Client: The target is the C-terminal region of a TonB protein from Chitinophaga.

Target sequence: MNVFTQVDHMPEYPGGKAALAKFLVKNFRYPEQEQFQATFFCRFVIDTTGKVIAAGILNKSLAEWSPAERALVNAVTKMPKWKPGSCAGKVVPVLFVLPLRL

Starting nanobody, numbered sequentially along the chain: QVQLQESGGGLVQAGGSLRLSCAASGSTLSDKLVGWYRQAPGKQRELVAVIYEDYTNYADSVKGRFTISRDNAKNTVYLQMDSLRPEDTAVYYCNARAVLDVDGDYWGQGTQVTVSS

Folding the sequences together gives this model.
Amino acid sequence: MNVFTQVDHMPEYPGGKAALAKFLVKNFRYPEQEQFQATFFCRFVIDTTGKVIAAGILNKSLAEWSPAERALVNAVTKMPKWKPGSCAGKVVPVLFVLPLRL
Amino acid sequence: QVQLQESGGGLVQAGGSLRLSCAASGSTLSDKLVGWYRQAPGKQRELVAVIYEDYTNYADSVKGRFTISRDNAKNTVYLQMDSLRPEDTAVYYCNARAVLDVDGDYWGQGTQVTVSS
Repeated sequence: MNVFTQVDHMPEYPGGKAALAKFLVKNFRYPEQEQFQATFFCRFVIDTTGKVIAAGILNKSLAEWSPAERALVNAVTKMPKWKPGSCAGKVVPVLFVLPLRL
Repeated sequence: QVQLQESGGGLVQAGGSLRLSCAASGSTLSDKLVGWYRQAPGKQRELVAVIYEDYTNYADSVKGRFTISRDNAKNTVYLQMDSLRPEDTAVYYCNARAVLDVDGDYWGQGTQVTVSS
């Protein structure tokens, strides 16, 4: 699968950035006994149908994920369909890297 | 430049109550993830409660005793602390974050809560 990183029109979450933030906060299960804030670099692909696939943590294998990172990936896999990205008038799958603080 | 100012801390006997306030200037809290954290001497800072719009969540150790709330007209978030215990003794910090931005993380200077037995 050829996944794009730069496109004419990036994928869009339904309702925009504010709705995306709300979804993540509501669906992120804070790990028990975590006591410090965390910055995450989550990655995933929005496919040509708008589905979220291949969710993970940037530059980490599954074995390296913290409990908080596992919770974030779980939340990301529950996202509704996005508006897919496009390049040169064609819908294409797009890699999305999402920096966030939860 | 966002500034967060905590108030309402103090000394209270076990079983008592306090209400902490976190007032913000320079940004609105209504679109932020706002949390109360606490740090006891020699321990790491730990999450107490968070609020985002109508969503709230609490650490297990405070569920049923603490209530986080927000007054958007005053740009202020509160932590109502009831049935206080000596183990709640800590410096309490307010934090506000723009969830989708690594630059939107703000902390207050903290307010001391001391619960005597």

Consultant: All the structures and binding effects we discuss are computed, not measured in a laboratory.

Client: What happens with the binder's glutamate 53 to lysine and aspartate 101 to glutamate?

Consultant: The variant is predicted to bind far worse, with no reliable pose. Glu53 in CDR2 forms a salt bridge with the target's Lys22, so lysine may turn attraction into repulsion. Asp101 in CDR3 only grazes the target, but its share cannot be separated. The starting design remains the parent.

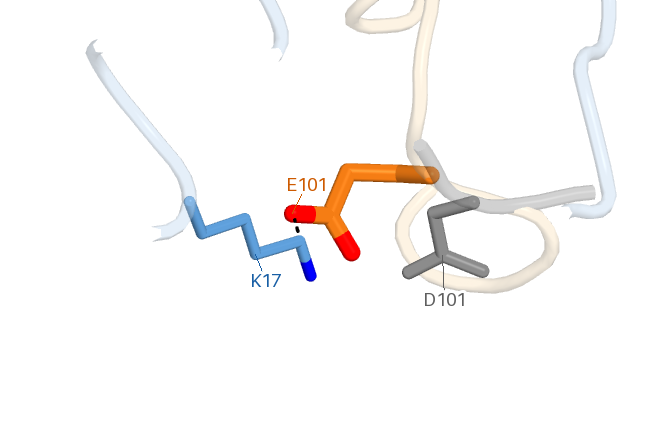
Aspartate 101 to glutamate near target Lys17, with the old side chain gray, the new one orange and target residues blue. These views use one predicted model apiece and draw its polar contacts as dashes; the text counts only contacts that most of the models share.

Client: And tyrosine 55 to glutamine with arginine 97 to asparagine?

Consultant: This ranks far below the parent, and its placement is uncertain. Tyr55 in CDR2 rests on the target's helical Val25 and Lys26. Arg97 in CDR3 lies against target Arg101 and Leu102, hydrogen-bonding to the latter's backbone. The shorter polar replacements probably cover less of both patches.

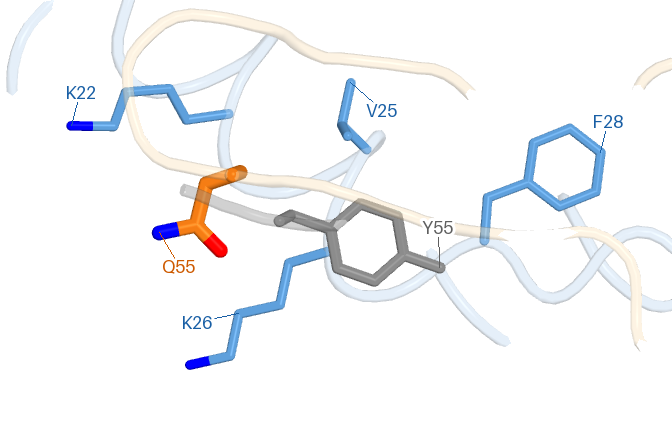
Tyrosine 55 to glutamine, with target Lys22, Val25, Lys26 and Phe28.

Client: How about tyrosine 52 to arginine, asparagine 57 to glutamate and aspartate 105 to threonine?

Consultant: Predicted binding is greatly reduced, and no dependable complex emerges. In the parent, Tyr52 covers target Ala21, Lys22 and Val25, Asn57 brushes target Tyr30, and Asp105 pairs with target Arg101. Threonine cannot keep that salt bridge, though any of the three could contribute.

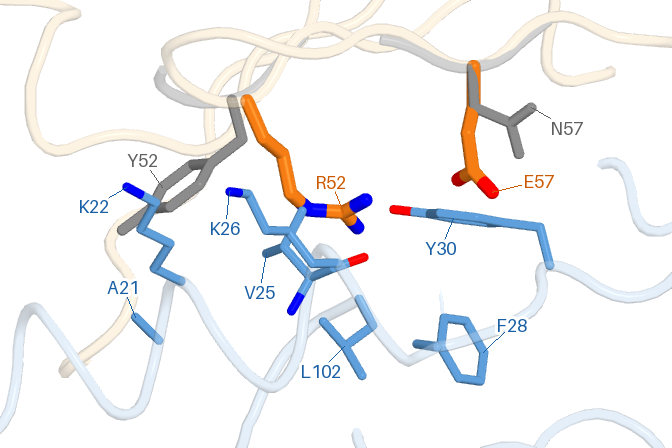
Tyrosine 52 to arginine and asparagine 57 to glutamate, overlaid on the parent's pose near target Val25 and Tyr30.

Client: What about asparagine 57 to leucine with arginine 97 to phenylalanine?

Consultant: The pair scores far below the parent, without a trustworthy pose. Asn57 has little contact to lose. Phenylalanine offers bulk at 97 but cannot donate arginine's hydrogen bond to target Leu102, which may matter more.

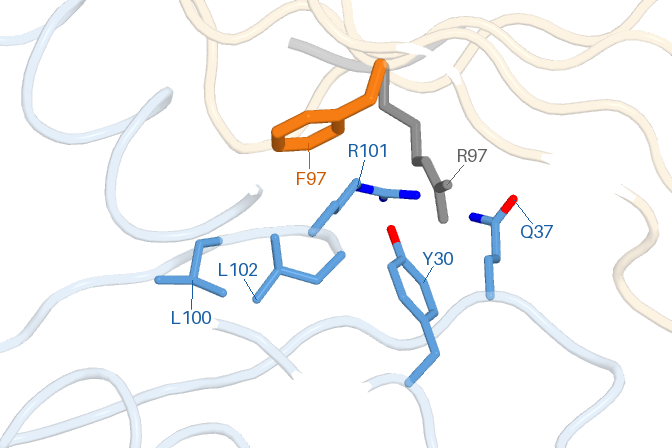
Arginine 97 to phenylalanine, overlaid on the parent's pose beside target Arg101 and Leu102.

Client: Suppose we take aspartate 54 to tyrosine and tyrosine 55 to leucine?

Consultant: That ranks far worse, and the binding arrangement is unresolved. Asp54 makes only light contact with target Lys22, but removing its charge may weaken attraction to that lysine-bearing helix. Leucine also reshapes the surface facing target Val25 and Lys26.

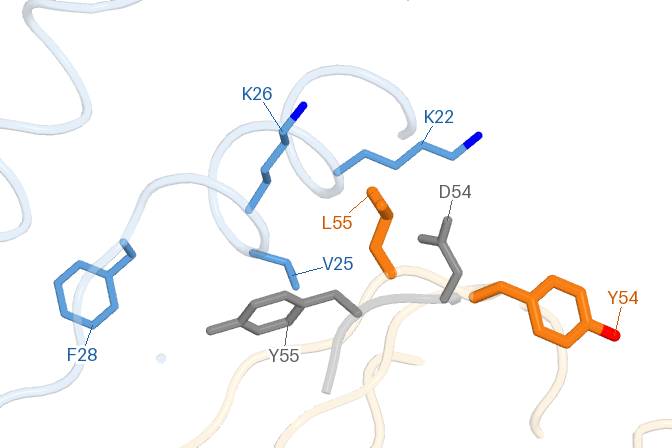
Aspartate 54 to tyrosine and tyrosine 55 to leucine, with target Lys22, Val25 and Lys26.

Client: What do asparagine 57 to lysine and leucine 100 to phenylalanine do?

Consultant: Together they are predicted to bind better, and this becomes the parent. Lys57 in CDR2 reaches the backbone of target Phe28 with a hydrogen bond. In CDR3, Phe100 keeps leucine's contacts with target Lys17, Leu20 and Ala21 and adds the target's Leu24, Leu98 and Leu100. The larger ring seems to fill a hydrophobic groove between helix and strand. Elsewhere, binder Arg97 gains target Phe36, while binder Val99 loses target Val25. Either replacement, or both, could supply the gain.

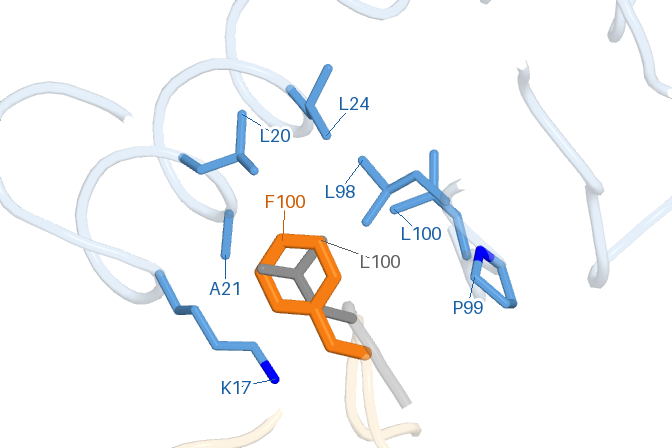
Leucine 100 to phenylalanine among target Lys17, Leu20, Ala21, Leu24, Leu98 and Leu100.

Client: From there, what of tyrosine 52 to lysine and aspartate 101 to asparagine?

Consultant: Predicted binding drops sharply, with no credible pose. Lysine removes the ring lying on the target helix and puts positive charge near target Lys22. Asparagine removes a negative charge near target Arg101. Either might hurt on this basic surface.

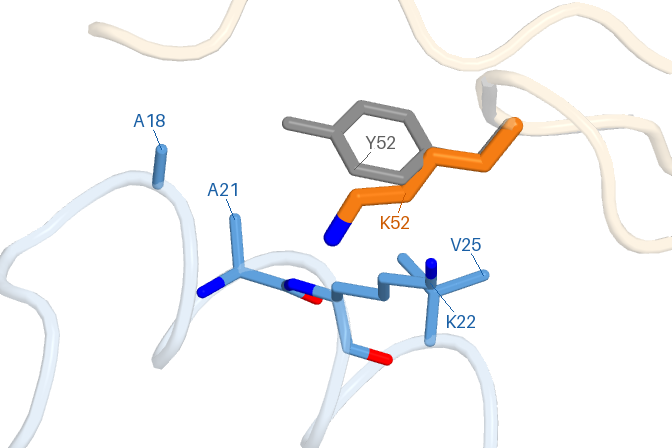
Tyrosine 52 to lysine, overlaid on the parent's pose by target Ala21, Lys22 and Val25.

Client: And leucine 33 to tyrosine, tyrosine 55 to glutamine and arginine 97 to methionine?

Consultant: The trio ranks far below the parent and cannot be placed reliably. Leu33 in CDR1 sits against target Val25 and Leu102, where tyrosine might be crowded. Glutamine gives up the ring at 55, and methionine lacks Arg97's hydrogen-bond donors.

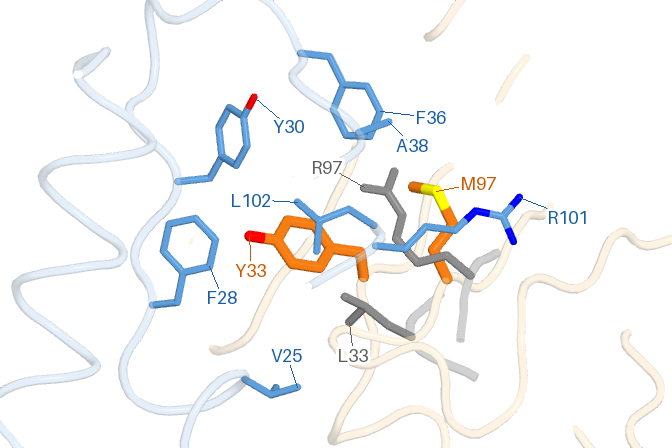
Leucine 33 to tyrosine and arginine 97 to methionine, with target Val25, Phe36, Arg101 and Leu102.

Client: How does tyrosine 55 to lysine fare with aspartate 101 to asparagine?

Consultant: It is predicted to bind much worse, and the pose is in doubt. Lysine would put a positive charge beside target Lys26, where tyrosine packs. The asparagine is shared with the earlier Lys52 variant, so it is also a suspect.

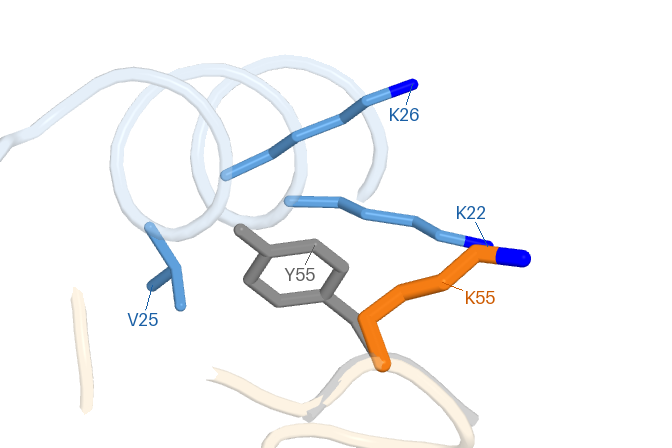
Tyrosine 55 to lysine, overlaid on the parent's pose near target Lys22, Val25 and Lys26.

Client: What about arginine 97 to asparagine with aspartate 101 to phenylalanine?

Consultant: This scores far lower, with no settled pose. Asparagine is probably too short to span target Phe36, Arg101 and Leu102 as arginine does. Asp101's faint contact explains little, though it might help shape CDR3.

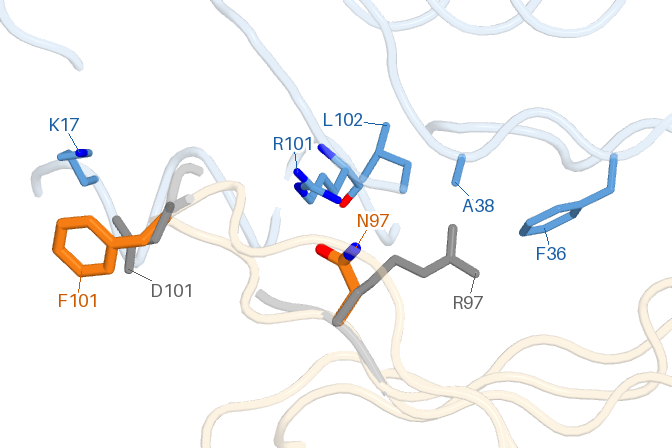
Arginine 97 to asparagine and aspartate 101 to phenylalanine, overlaid on the parent's pose near target Lys17, Phe36 and Arg101.

Client: And tyrosine 55 to methionine with arginine 97 to proline?

Consultant: Predicted binding is heavily reduced, and the complex is uncertain. Methionine trades the ring on target Val25 and Lys26 for a flexible chain. Proline removes arginine's reach and could distort the base of CDR3.

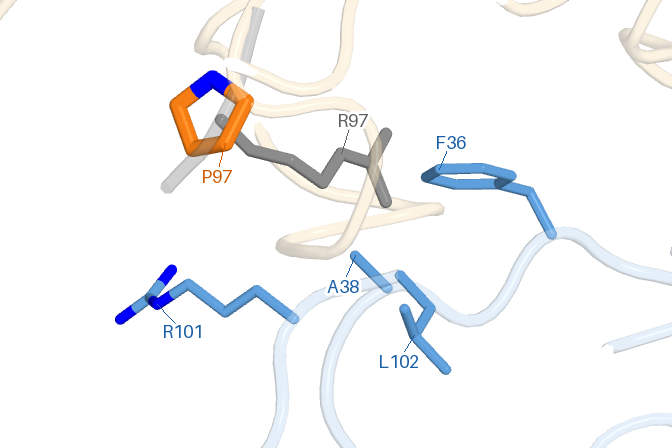
Arginine 97 to proline, overlaid on the parent's pose beside target Phe36, Arg101 and Leu102.

Client: What comes of arginine 97 to leucine, alanine 98 to isoleucine and phenylalanine 100 to tyrosine?

Consultant: They rank far worse, yielding no convincing pose. Leucine cannot make Arg97's hydrogen bond, and isoleucine adds bulk where Ala98 just brushes target Arg101. Tyrosine would bring a hydroxyl into the target's leucine-lined groove, possibly without a partner.

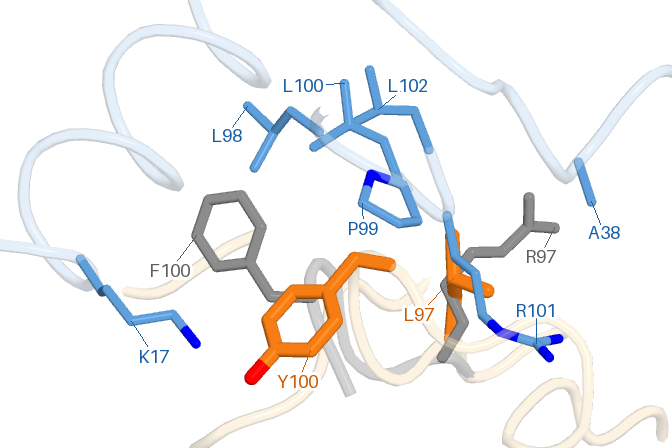
Phenylalanine 100 to tyrosine and arginine 97 to leucine, overlaid on the parent's pose by target Leu98, Leu100 and Leu102.

Client: How about tyrosine 52 to arginine with aspartate 103 to glutamate?

Consultant: Predicted binding is essentially unchanged, so the parent stays. The binder shifts: Arg52 keeps target Val25, leaves Ala21 and Lys22, and hydrogen-bonds to the backbone of target Leu102. Glu103 makes no lasting contact, where aspartate grazed target Arg101.

Binder Ser30 and Asp31 move against the target helix. Meanwhile binder Tyr37 leaves target Phe36, Tyr55 leaves target Val25, and Asp54 loses a salt bridge to target Lys22. These exchanges seem to cancel, so arginine at 52 is tolerable in some settings.

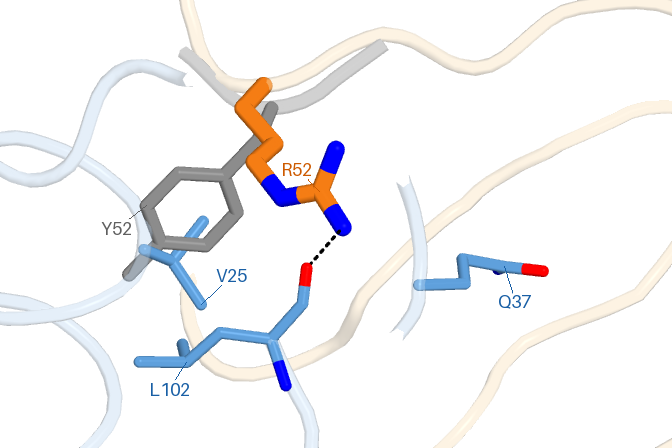
Tyrosine 52 to arginine, with the old binder overlaid on the new pose near target Val25, Gln37 and Leu102.

Client: And glutamate 53 to tyrosine with arginine 97 to glutamine?

Consultant: That scores far below the parent, with no firm placement. Glu53 only skims target Lys22 in this parent, though its charge may still help. Glutamine can donate hydrogen bonds but is shorter than arginine and neutral, so it may not sustain the contacts with target Phe36, Arg101 and Leu102.

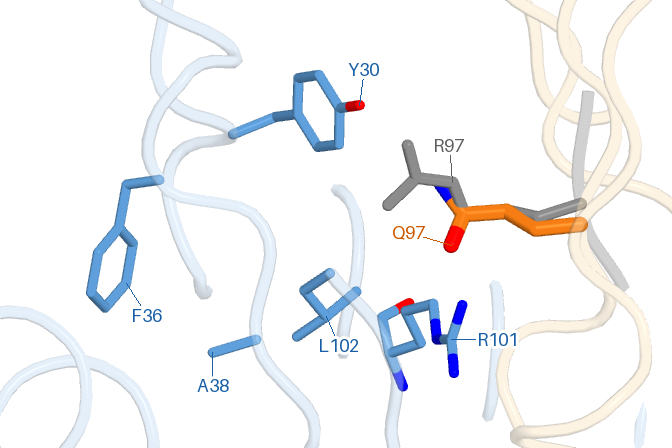
Arginine 97 to glutamine, with target Tyr30, Phe36, Arg101 and Leu102.

Client: What happens with tyrosine 52 to phenylalanine and valine 102 to proline?

Consultant: Predicted binding is improved, and both carry forward into the new parent. Phe52 covers the same target Ala21, Lys22 and Val25, suggesting the hydroxyl is dispensable. Val102 in CDR3 only grazes target Arg101, whereas Pro102 hydrogen-bonds to it through its own backbone. Proline may hold the loop in a suitable shape, but neither replacement is tested alone.

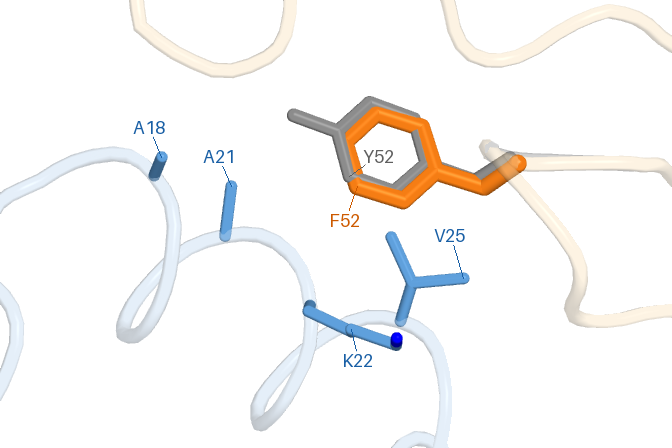
Tyrosine 52 to phenylalanine against target Ala18, Ala21, Lys22 and Val25.

Client: What about alanine 98 to serine and aspartate 105 to asparagine?

Consultant: The pair ranks worse, and the parent stays. Serine, like alanine, hardly meets target Arg101. Asn105 still lies against that arginine but loses the salt bridge. Binder Pro102 gains target Pro99 and framework Trp107 gains target Gln37, while framework Leu47 loses target Tyr30. The lost charge pair may cost something here, though serine could also unsettle the loop.

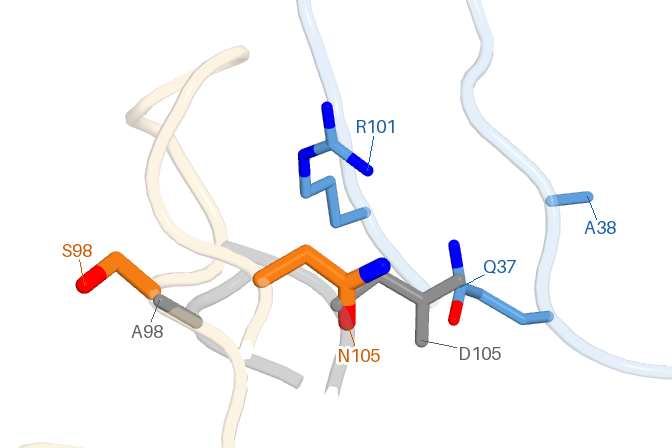
Alanine 98 to serine and aspartate 105 to asparagine, with target Gln37, Ala38 and Arg101.

Client: And lysine 57 to tyrosine with phenylalanine 100 to leucine?

Consultant: This is predicted to bind far worse, with no dependable pose. Leucine presumably fills less of the groove, yet the starting design docks with it. That casts suspicion on the bulky tyrosine, placed where Lys57 lightly meets target Phe28, Arg29 and Tyr30.

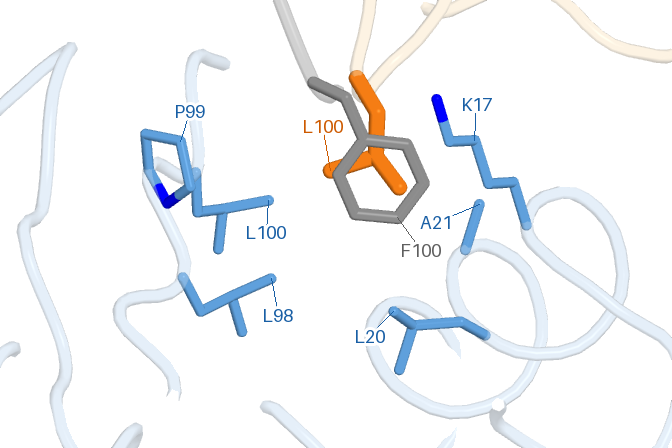
Phenylalanine 100 to leucine among target Lys17, Leu20, Ala21, Leu98 and Leu100.

Client: How do tyrosine 55 to valine, glycine 104 to leucine and aspartate 105 to asparagine fare?

Consultant: They score above the parent, and all three are kept. Val55 rests on target Lys22 and Lys26 instead of Val25 and Lys26. Binder Lys57 gains hydrogen bonds to the backbone of target Val25 and Lys26, perhaps because compact valine leaves it room. Binder Val50 gains target Tyr30, while Arg97 stops packing against target Leu102.

Asn105 trades the salt bridge for a hydrogen bond to target Gln37 and still lies against target Arg101. Leu104 has no stable contact, where glycine brushed that arginine, so contacts do not explain its role. Asn105 also appears in the lower-ranked Ser98 variant, so its value may depend on its neighbors.

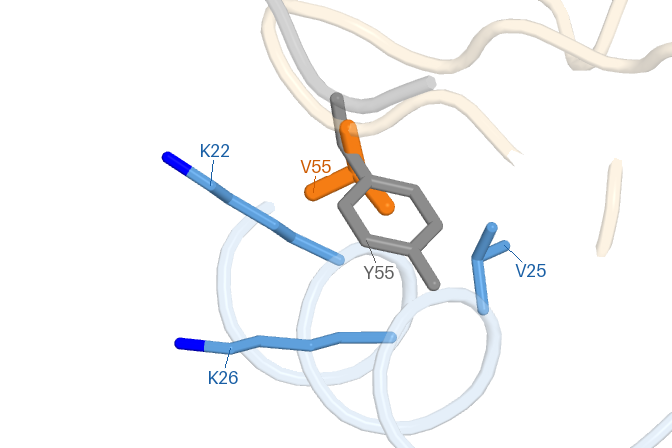
Tyrosine 55 to valine beside target Lys22, Val25 and Lys26.

Client: Which design comes out best overall?

Consultant: That one, which ranks far above the start and has a confidently predicted interface. It carries Phe52, Val55, Lys57, Phe100, Pro102, Leu104 and Asn105.

Final sequence: QVQLQESGGGLVQAGGSLRLSCAASGSTLSDKLVGWYRQAPGKQRELVAVIFEDVTKYADSVKGRFTISRDNAKNTVYLQMDSLRPEDTAVYYCNARAVFDPDLNYWGQGTQVTVSS

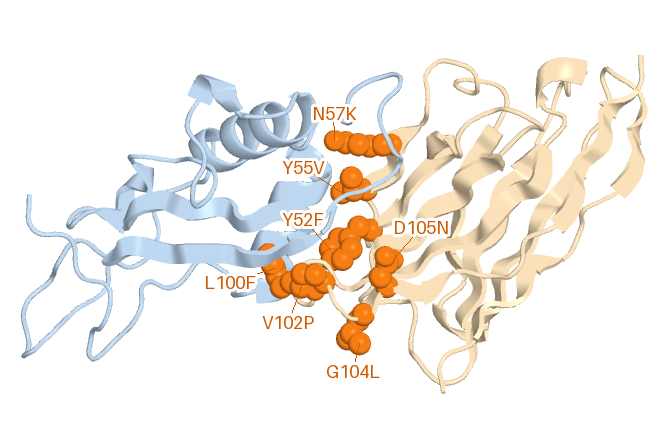
The whole final complex, target pale blue and binder pale orange, with side chains that differ from the start as orange spheres.

Client: So what does this target want from a binder?

Consultant: The predictions favor hydrophobic coverage of its helix and the adjoining groove, with binder Phe100 among the target's leucines and Phe52 and Leu33 against target Val25. They favor compact valine at 55 alongside Lys57, which donates hydrogen bonds to the target backbone at the helix end. Acidic Glu53 and Asp54 complement target Lys22.

Along the target's strand, the favored CDR3 has Val99 and Pro102 hydrogen-bonding through their backbones to target Arg101. Arg97 and Asn105 lie against that same residue, with Asn105 also bonding to target Gln37.

The predictions argue against replacing Arg97 or Asp101, since every such variant ranks far worse. They also disfavor combinations that remove the acids at 53 or 54, or put lysine at 52 or 55. Because replacements always come in groups, these are preferences for combinations, and no single residue's effect is established.